Designing a minibinder against a LytTR family DNA-binding domain

The target is the LytTR family transcriptional regulator DNA-binding domain-containing protein of Faecalicoccus pleomorphus, or possibly one domain of it.

Target sequence: MRLYGHLRRYKKIVKKTYIIYYKDVYYVEFYDRHTYLYLKHKKYRTTYSLSYWKECLSFYDFGQSYKAFLVSYRHIADLTHDKKDILLTNGVSIPLSKKYKASFMKGYLHYLQCSQ

The site centers on a target strand running from Lys15 to Tyr21. Beside it lie a loop from Tyr10 to Val14 and a stretch from Arg45 to Tyr48. The starting design is a 93-residue minibinder that pairs its own short strand with the target's, backbone to backbone, and brings its first and fourth helices against the Tyr10 region.

Starting design: HLSPEEREVREKINRFASLLNQLKTASPEEAKRIARELELVVNQLKAMNAEGKRQGYVIYNEPADADEEGEGEEQPNMEEMIAFGEKTLRMLQ

Computed backbone of the complex, before any changes:
């Protein structure tokens, strides 16, 4: 039941608000109980769930490469090690698991075809 | 440092929270005023959220106590705030 959380959370003053463009997000990682958004030179620790980000990013050319990773197709430089890893344009390498590989590759190839 | 756009969004979110806090002790006449002002703010939040979807960005709100205590409550996202505001307005009718 989230009733008490709903009442209290809506009455709190917000200290900081960020406008984050999806085109600038390289990947999203869930780690150590937190969700992080990684941009080229910035990292945001967010209290919004990975599930929230999956829903939001579903319209902006992201794919899930692993249980805890959402990756921007826009920022992929290459697929390495027989498509077991995703190299991003900022040099970061992210794993592509067997479980997610088929759906990820379908979305990525569609992205490449549409971005012509 | 926040951009002018980020400051405007924060201002509207904090106005939303302020109006909800005022309802706790509002007289019937104050509740009518608060309901009108709440409707304006909810419509502003809806417009801001819709603009973000058109422009390809998200508004992320950082909770006030996240860094100081190591435990911040999850701040509602824009969709949650709008839905709660609309529910509150229906209850005030």
């Amino acid at each position: 039941m989230r009733l008490y959380g709903h009442l209290r959370r809506y009455k709190k003053i917000v200290k900081k608000t960020y406008i984050i463009y999806y085109k600038d997000v390289y990947y999203v990682e869930f780690y150590d109980r937190h969700t992080y958004l990684y941009l080229k030179h910035k990292k945001y620790r967010t209290t919004y769930s990975l599930s929230y980000w999956k829903e939001c990013l579903s319209f902006y050319d992201f794919g899930q490469s692993y249980k805890a990773f959402l990756v921007s197709y826009r920022h992929i430089a290459d697929l390495t090690h027989d498509k077991k890893d995703i190299l991003l344009t900022n040099g970061v390498s992210i794993p592509l698991s067997k479980k997610y590989k088929a759906s990820f590759m379908k979305g990525y190839l569609h992205y490449l075809q549409c971005s012509q | 440092h926040l951009s002018p756009e980020e400051r405007e969004v924060r201002e509207k979110i904090n106005r939303f929270a302020s109006l909800l806090n005022q309802l706790k002790t509002a007289s019937p006449e104050e509740a009518k005023r608060i309901a009108r002002e709440l409707e304006l703010v909810v419509n502003q939040l809806k417009a801001m959220n819709a603009e973000g979807k058109r422009q390809g960005y998200v508004i992320y709100n950082e909770p006030a106590d996240a860094d100081e205590e190591g435990e911040g409550e999850e701040q509602p996202n824009m969709e949650e705030m709008i839905a709660f505001g609309e529910k509150t307005l229906r209850m005030l009718q």

None of these binders has been made or tested, and all structures and binding effects are predictions. Every change is to the binder, and each trial is built on and compared with the running best.

1. R33A leaves predicted affinity about the same. The binder's Arg33 sits in the second helix with no stable contact to the target, and alanine has none either, so removing this long, charged side chain seems to cost the interface little. The starting design remains the running best.

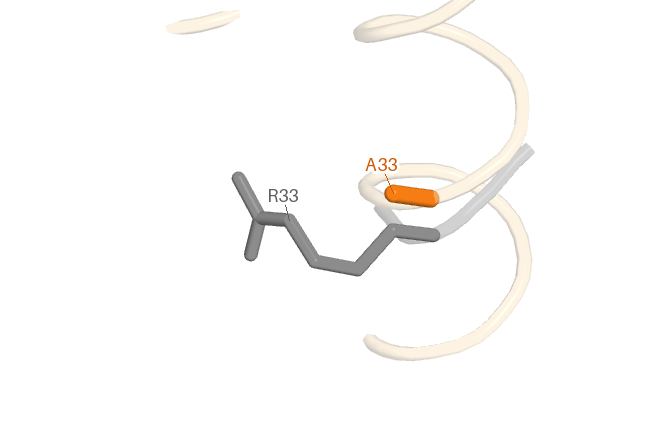
R33A, with no target residue near enough to draw; close-ups show the old side chain in gray, the new one in orange and any target residues in blue. Here and below, any dashes link polar atoms that lie close in one sampled model; the text follows the consensus of the predictions, so the two can differ.

2. Y57F+E68A makes no real difference to the calculation and is not kept. In the binder's strand, Phe57 rests against the target's Ile19 and Tyr21 just as tyrosine does, which suggests that the hydroxyl is dispensable. Binder position 68, in the third helix, has no lasting target contact with either side chain.

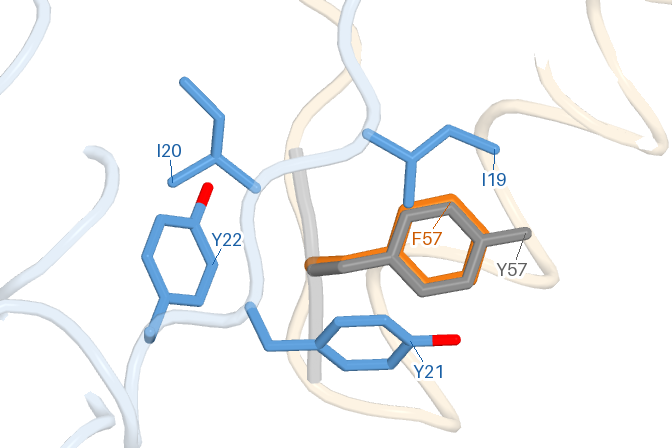
Y57F beside the target's Ile19, Ile20, Tyr21 and Tyr22.

3. With Y60F, predicted affinity is higher. The binder's Tyr60, in the strand, lies against the target's Tyr18, Thr46 and Tyr48 and hydrogen-bonds to the backbone of Arg45 and Thr47. Phenylalanine gives up those bonds, but keeps the backbone pairing with Tyr18 and adds contact with the target's Ile20, Leu37 and Tyr44. Without a hydroxyl, the ring probably settles more easily among these nonpolar side chains. This variant becomes the running best.

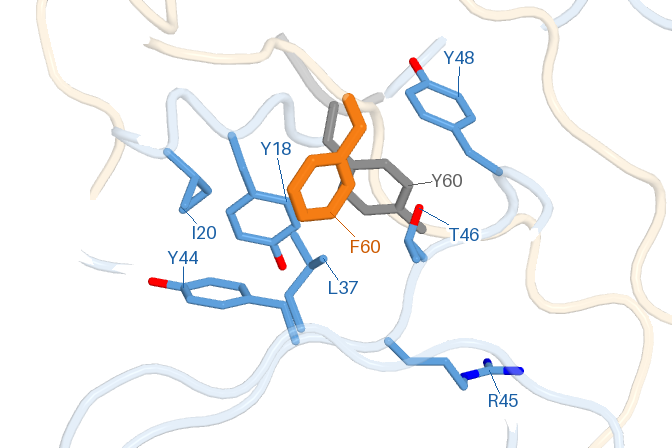
Y60F among the target's Tyr18, Ile20, Leu37, Tyr44, Arg45, Thr46 and Tyr48.

4. V58T+P76L is favored by the calculation. In the binder's strand, Thr58 retains valine's backbone pairing with the target's Ile20 and its contact with Trp53, though it no longer presses against Ile20. In a binder loop, Leu76 touches the target's Tyr10, where proline touches both Arg9 and Tyr10. The binder also shifts: in its first helix, Leu23 now meets the target's Leu7 and Lys24 meets Tyr4 and Leu7, while Asn14 loses its contacts. The new nonpolar contacts may explain the gain, but neither change can be credited alone. Both are carried forward.

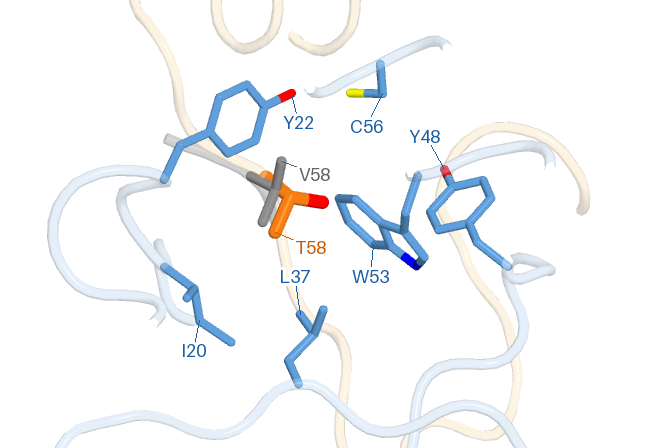
V58T with the target's Ile20, Tyr22, Leu37, Tyr48, Trp53 and Cys56.

5. K24T lowers predicted affinity and is dropped. The binder's Lys24 spans the target's Tyr4 and Leu7, whereas threonine reaches only Leu7. Lysine's long hydrocarbon stem can serve as a nonpolar surface, and the shorter side chain probably covers this patch less well. The binder's Gly72 and Glu73 also lose their hold on the target's Arg45, including a salt bridge.

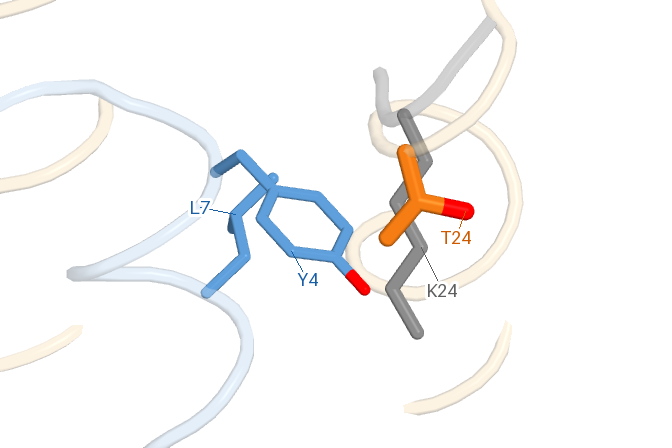
K24T next to the target's Tyr4 and Leu7.

6. The calculation disfavors K24F+N61E, so the running best stands. The binder's Phe24 still covers the target's Tyr4 and Leu7 and adds Arg8. In the binder's strand, Glu61 stays against the target's Val14 but lacks asparagine's hydrogen bond to Thr17. The binder's loop also loses bonds to the target's Arg45 and Thr46. The missing bonds may be the cost, although the two changes cannot be separated.

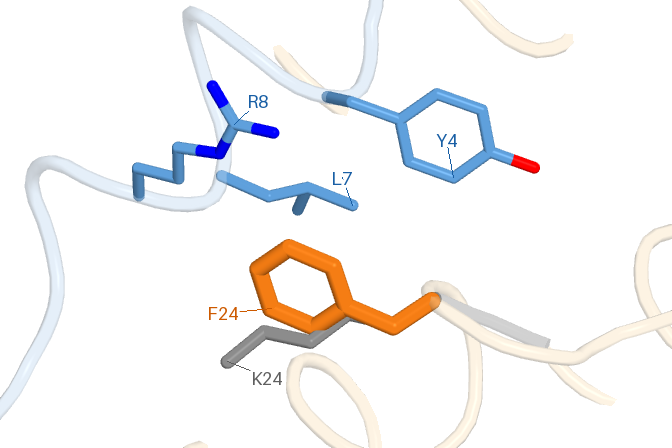
K24F with the target's Tyr4, Leu7 and Arg8.

7. R33A, now made on the current running best, has little effect on predicted affinity. Neither arginine nor alanine at this binder position engages the target, in agreement with trial 1. Arg33 stays.

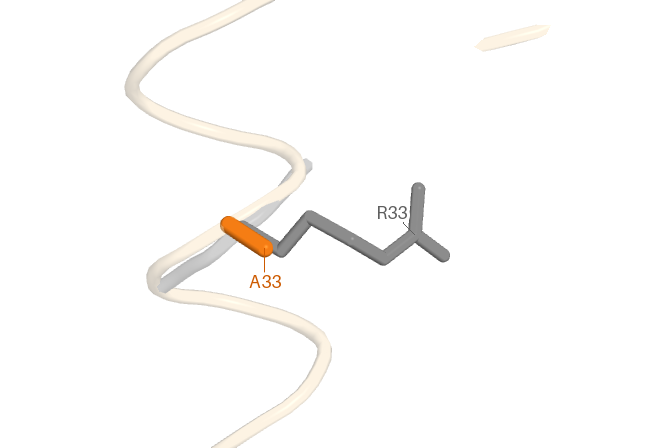
R33A, with no target residue close enough to be shown.

8. For P4E+N14D+F60Y, predicted affinity is higher. Binder positions 4 and 14, in the first helix, make no steady target contact before or after. The binder's Tyr60 keeps phenylalanine's contacts with the target's Tyr18, Ile20, Tyr44 and Arg45 and adds a hydrogen bond to the Arg45 backbone. This reverses trial 3, but the binder has since shifted, and tyrosine may now offer both the nonpolar fit and the bond. The added acidic residues could also suit a target rich in lysine and arginine. No single change is isolated, and all three enter the running best.

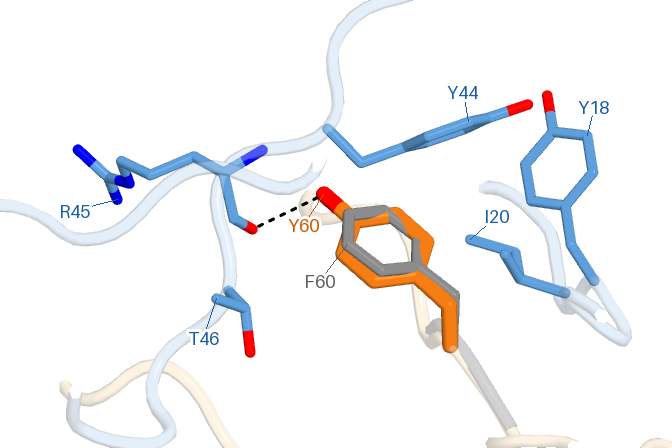
F60Y among the target's Tyr18, Ile20, Tyr44, Arg45 and Thr46.

9. R10N is neither favored nor disfavored by the calculation, and is not adopted. From the first helix, the binder's Arg10 hydrogen-bonds to the backbone of the target's Val14 and Lys15 and leans on Val14 and Thr17. Asparagine still touches Thr17 and bonds to its backbone instead, apparently an even exchange.

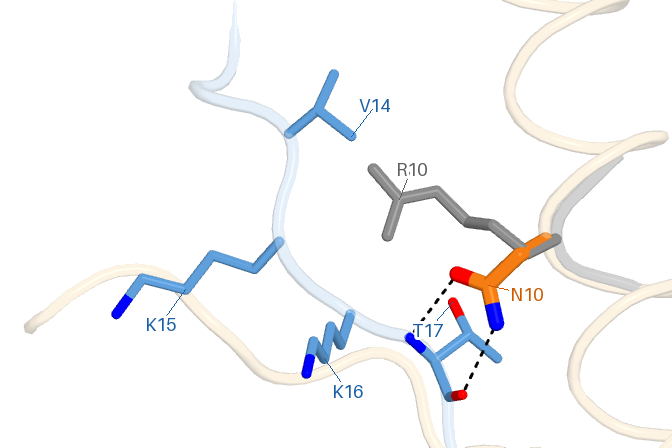
R10N beside the target's Val14, Lys15, Lys16 and Thr17.

10. K24G+Y57L+E73N gives lower predicted affinity and is set aside. Lacking a side chain, the binder's Gly24 only grazes the target's Tyr4 and Leu7, and glycine also tends to destabilize helices. The binder's Leu57 preserves contact with the target's Ile19 and Tyr21, but the backbone hydrogen bond to Tyr22 disappears. Binder loop position 73 has no stable contact either way. Losing Lys24 is a plausible cause, given trial 5, though Leu57 may contribute.

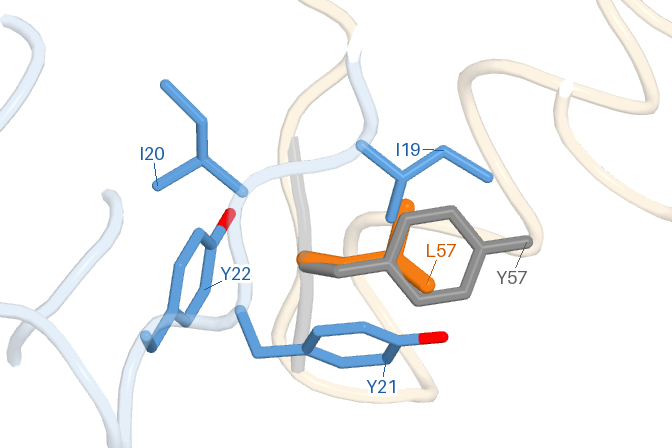
Y57L with the target's Ile19, Ile20, Tyr21 and Tyr22.

11. Y57P is strongly disfavored by the calculation and is discarded. The binder's Tyr57 lies against the target's Ile19 and Tyr21 and makes a backbone hydrogen bond to Tyr22. With proline, no reliable bound arrangement emerges, so there are no new contacts to compare. Proline restricts the backbone and has no amide hydrogen to donate, so it probably disrupts the strand pairing.

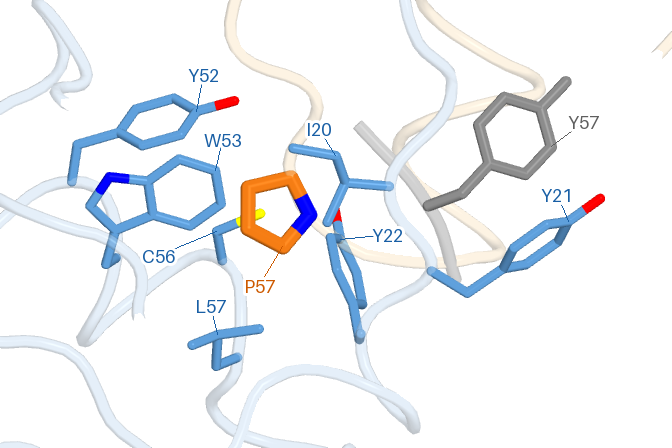
Y57P laid onto the earlier design's pose, near the target's Ile20, Tyr21, Tyr22, Tyr52 and Trp53.

12. Predicted affinity is much lower with Y60W+T88L+M91Q, and the running best is unchanged. The binder's Trp60 keeps most of tyrosine's contacts, including the bond to the target's Arg45 backbone. More is lost along the binder's fourth helix. Thr88 hydrogen-bonds to the target's His6, which leucine's side chain cannot do. The binder's Met91 covers the target's Arg2, Leu3 and His6, whereas the more polar glutamine merely brushes His6. These losses may well drive the result, but tryptophan's bulk cannot be ruled out.

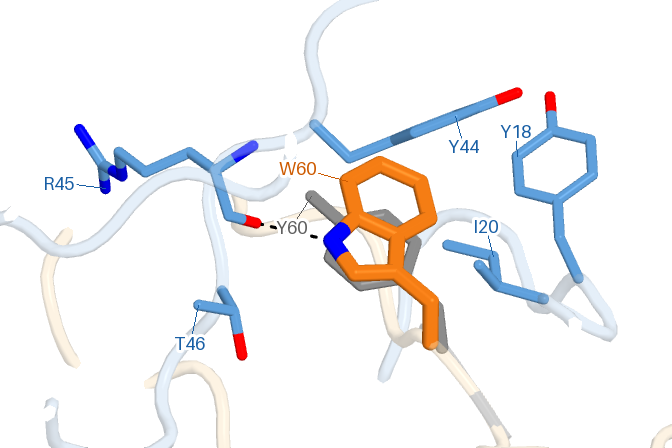
Y60W among the target's Tyr18, Ile20, Tyr44, Arg45 and Thr46.

13. N61P+A64S+M78L brings a large drop in predicted affinity and is not kept. The binder's Pro61 still touches the target's Val14 but loses the hydrogen bond to Thr17. In the following binder loop, Ser64 gives up alanine's contact with the target's Ile13. Binder position 78 is only marginally in contact with the target's Tyr48 as either methionine or leucine. Proline in the strand is a likely cause, as in trial 11, but here it is not tested alone.

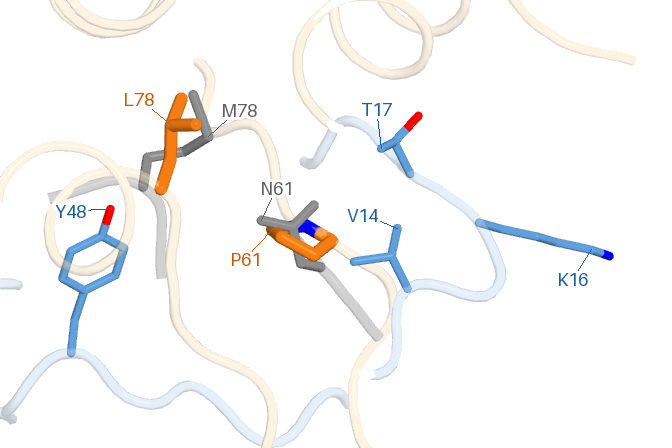
N61P and M78L with the target's Val14, Lys16, Thr17 and Tyr48.

14. L2M+Y60L is disfavored by the calculation and is left behind. Binder position 2 has no steady target contact in either form. The binder's Leu60 maintains the backbone pairing, still touches the target's Ile20 and Tyr44, and gains Thr46. However, it loses side-chain contact with Tyr18 and Arg45, along with the bond to the Arg45 backbone. A flat aromatic ring seems to suit this pocket better than a smaller, branched side chain.

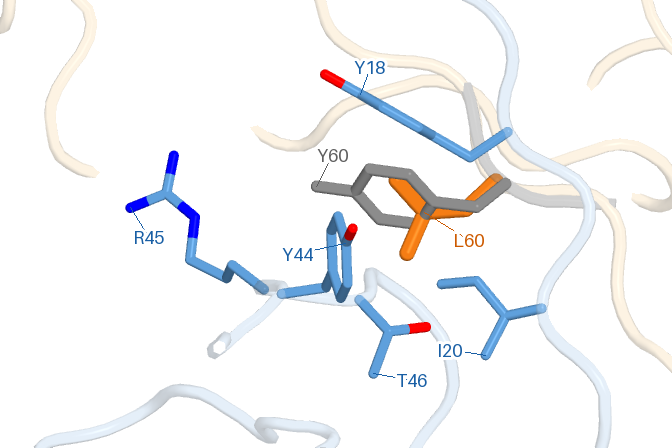
Y60L among the target's Tyr18, Ile20, Tyr44, Arg45 and Thr46.

15. With E5S+R10Y+E79Q, predicted affinity holds about level, and the changes are not taken up. Binder position 5 only skims the target near Ile19, before and after. The binder's Tyr10 rests on the target's Val14 and Thr17 without arginine's hydrogen bonds, again suggesting a tolerant position. In the binder's fourth helix, Gln79 keeps glutamate's contact and backbone hydrogen bond with the target's Tyr48, neither of which requires a charge.

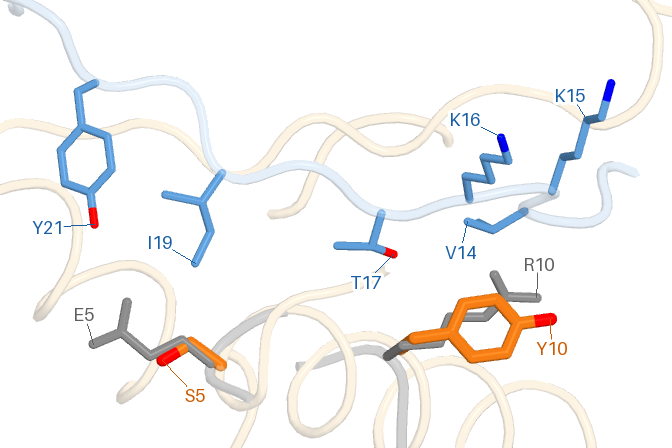
R10Y and E5S with the target's Val14, Lys15, Lys16, Thr17, Ile19 and Tyr21.

16. I59T results in lower predicted affinity, so Ile59 stays. In the binder's strand, both side chains make only slight contact with the target around Thr17 and Tyr18, and the contacts do not explain the loss. Isoleucine may help hold the strand against the rest of the binder.

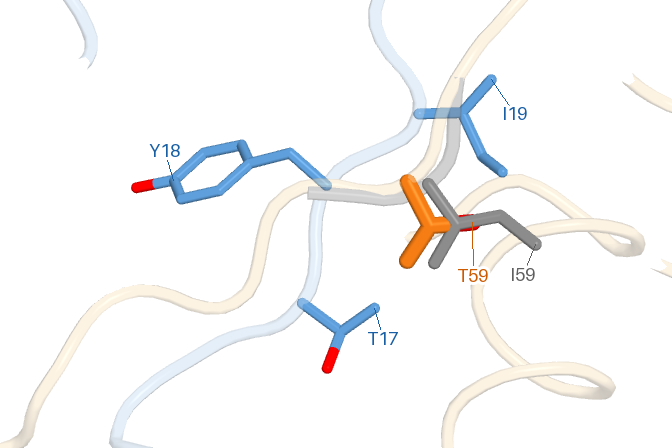
I59T near the target's Thr17, Tyr18 and Ile19.

17. The calculation heavily disfavors K24H+N61G+L92G, and it is dropped. The binder's His24 has only glancing contact with the target's Tyr4, Leu7 and Arg8, and the binder's Leu20 also loses Leu7. The binder's Gly61 forfeits both the contact with the target's Val14 and the bond to Thr17. Binder position 92 hardly reaches the target's Leu3 either way. Two parts of the interface loosen together, so the loss cannot be assigned to one change.

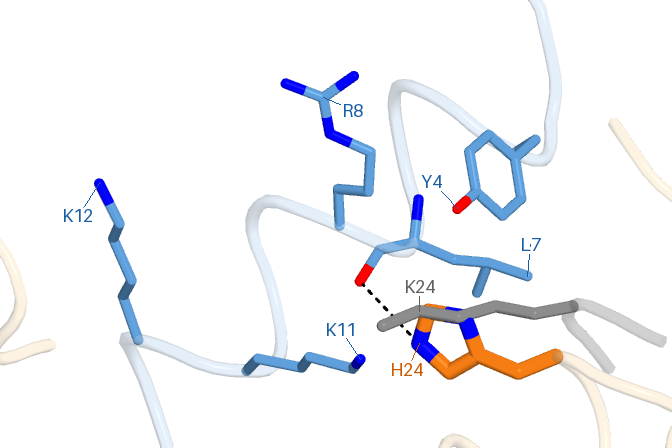
K24H with the target's Tyr4, Leu7, Arg8, Lys11 and Lys12.

18. F16I+E74T+K87H makes predicted affinity much lower and is not kept. In the binder's first helix, Phe16 sits against the target's Tyr10, which isoleucine scarcely reaches. In the binder's loop, Thr74 gains only a faint contact with the target's Lys11, while in the fourth helix His87 touches the target's His6 as lysine does. The lost ring-to-ring contact is the most visible explanation, though removing a negative charge near this basic surface may also matter.

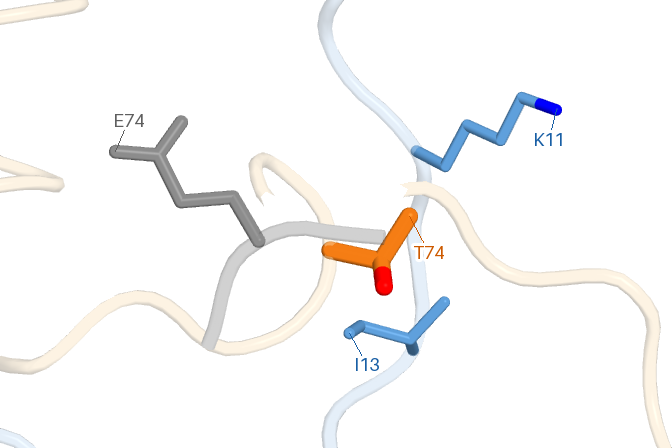
E74T near the target's Lys11 and Ile13.

The best design overall comes from trial 8. It differs from the start by P4E+N14D+V58T+P76L, with position 60 back at tyrosine. Its predicted affinity is much higher than the starting design's, and its interface is modelled with confidence.

Final design: HLSEEEREVREKIDRFASLLNQLKTASPEEAKRIARELELVVNQLKAMNAEGKRQGYTIYNEPADADEEGEGEEQLNMEEMIAFGEKTLRMLQ

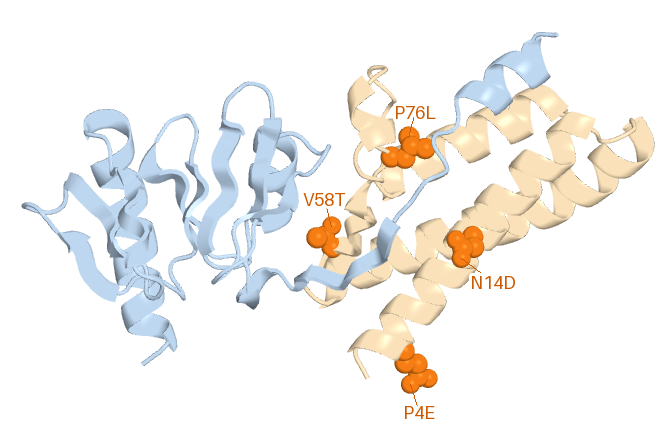
The whole final complex, with the target in pale blue, the binder in pale orange and the side chains that differ from the start as orange spheres.

The predictions favor a binder whose strand, with the adjoining residues from Gly56 to Glu62, pairs with the target's backbone from Lys15 to Tyr22. Binder position 57 does well with tyrosine or phenylalanine over the target's Ile19 and Tyr21, and position 59 prefers isoleucine to threonine. Position 60 suits a single aromatic ring among the target's Tyr18, Ile20 and Tyr44, with the hydroxyl's value apparently depending on how the binder sits. Asn61, bonded to the target's Thr17, is worth keeping, though it is only ever replaced alongside other changes. The binder's Thr58 and Leu76 are favored as a pair.

On the target's helical side, the calculation favors the binder's long Lys24 across Tyr4 and Leu7. Combined changes also point, less firmly, to the binder's aromatic Phe16 against the target's Tyr10, its hydrogen-bonding Thr88 at His6, and its nonpolar Met91 over Arg2, Leu3 and His6. Binder positions 10 and 33 tolerate the substitutions tried. The predictions argue against proline in the strand, a short side chain at position 24 and, probably, leucine at position 60.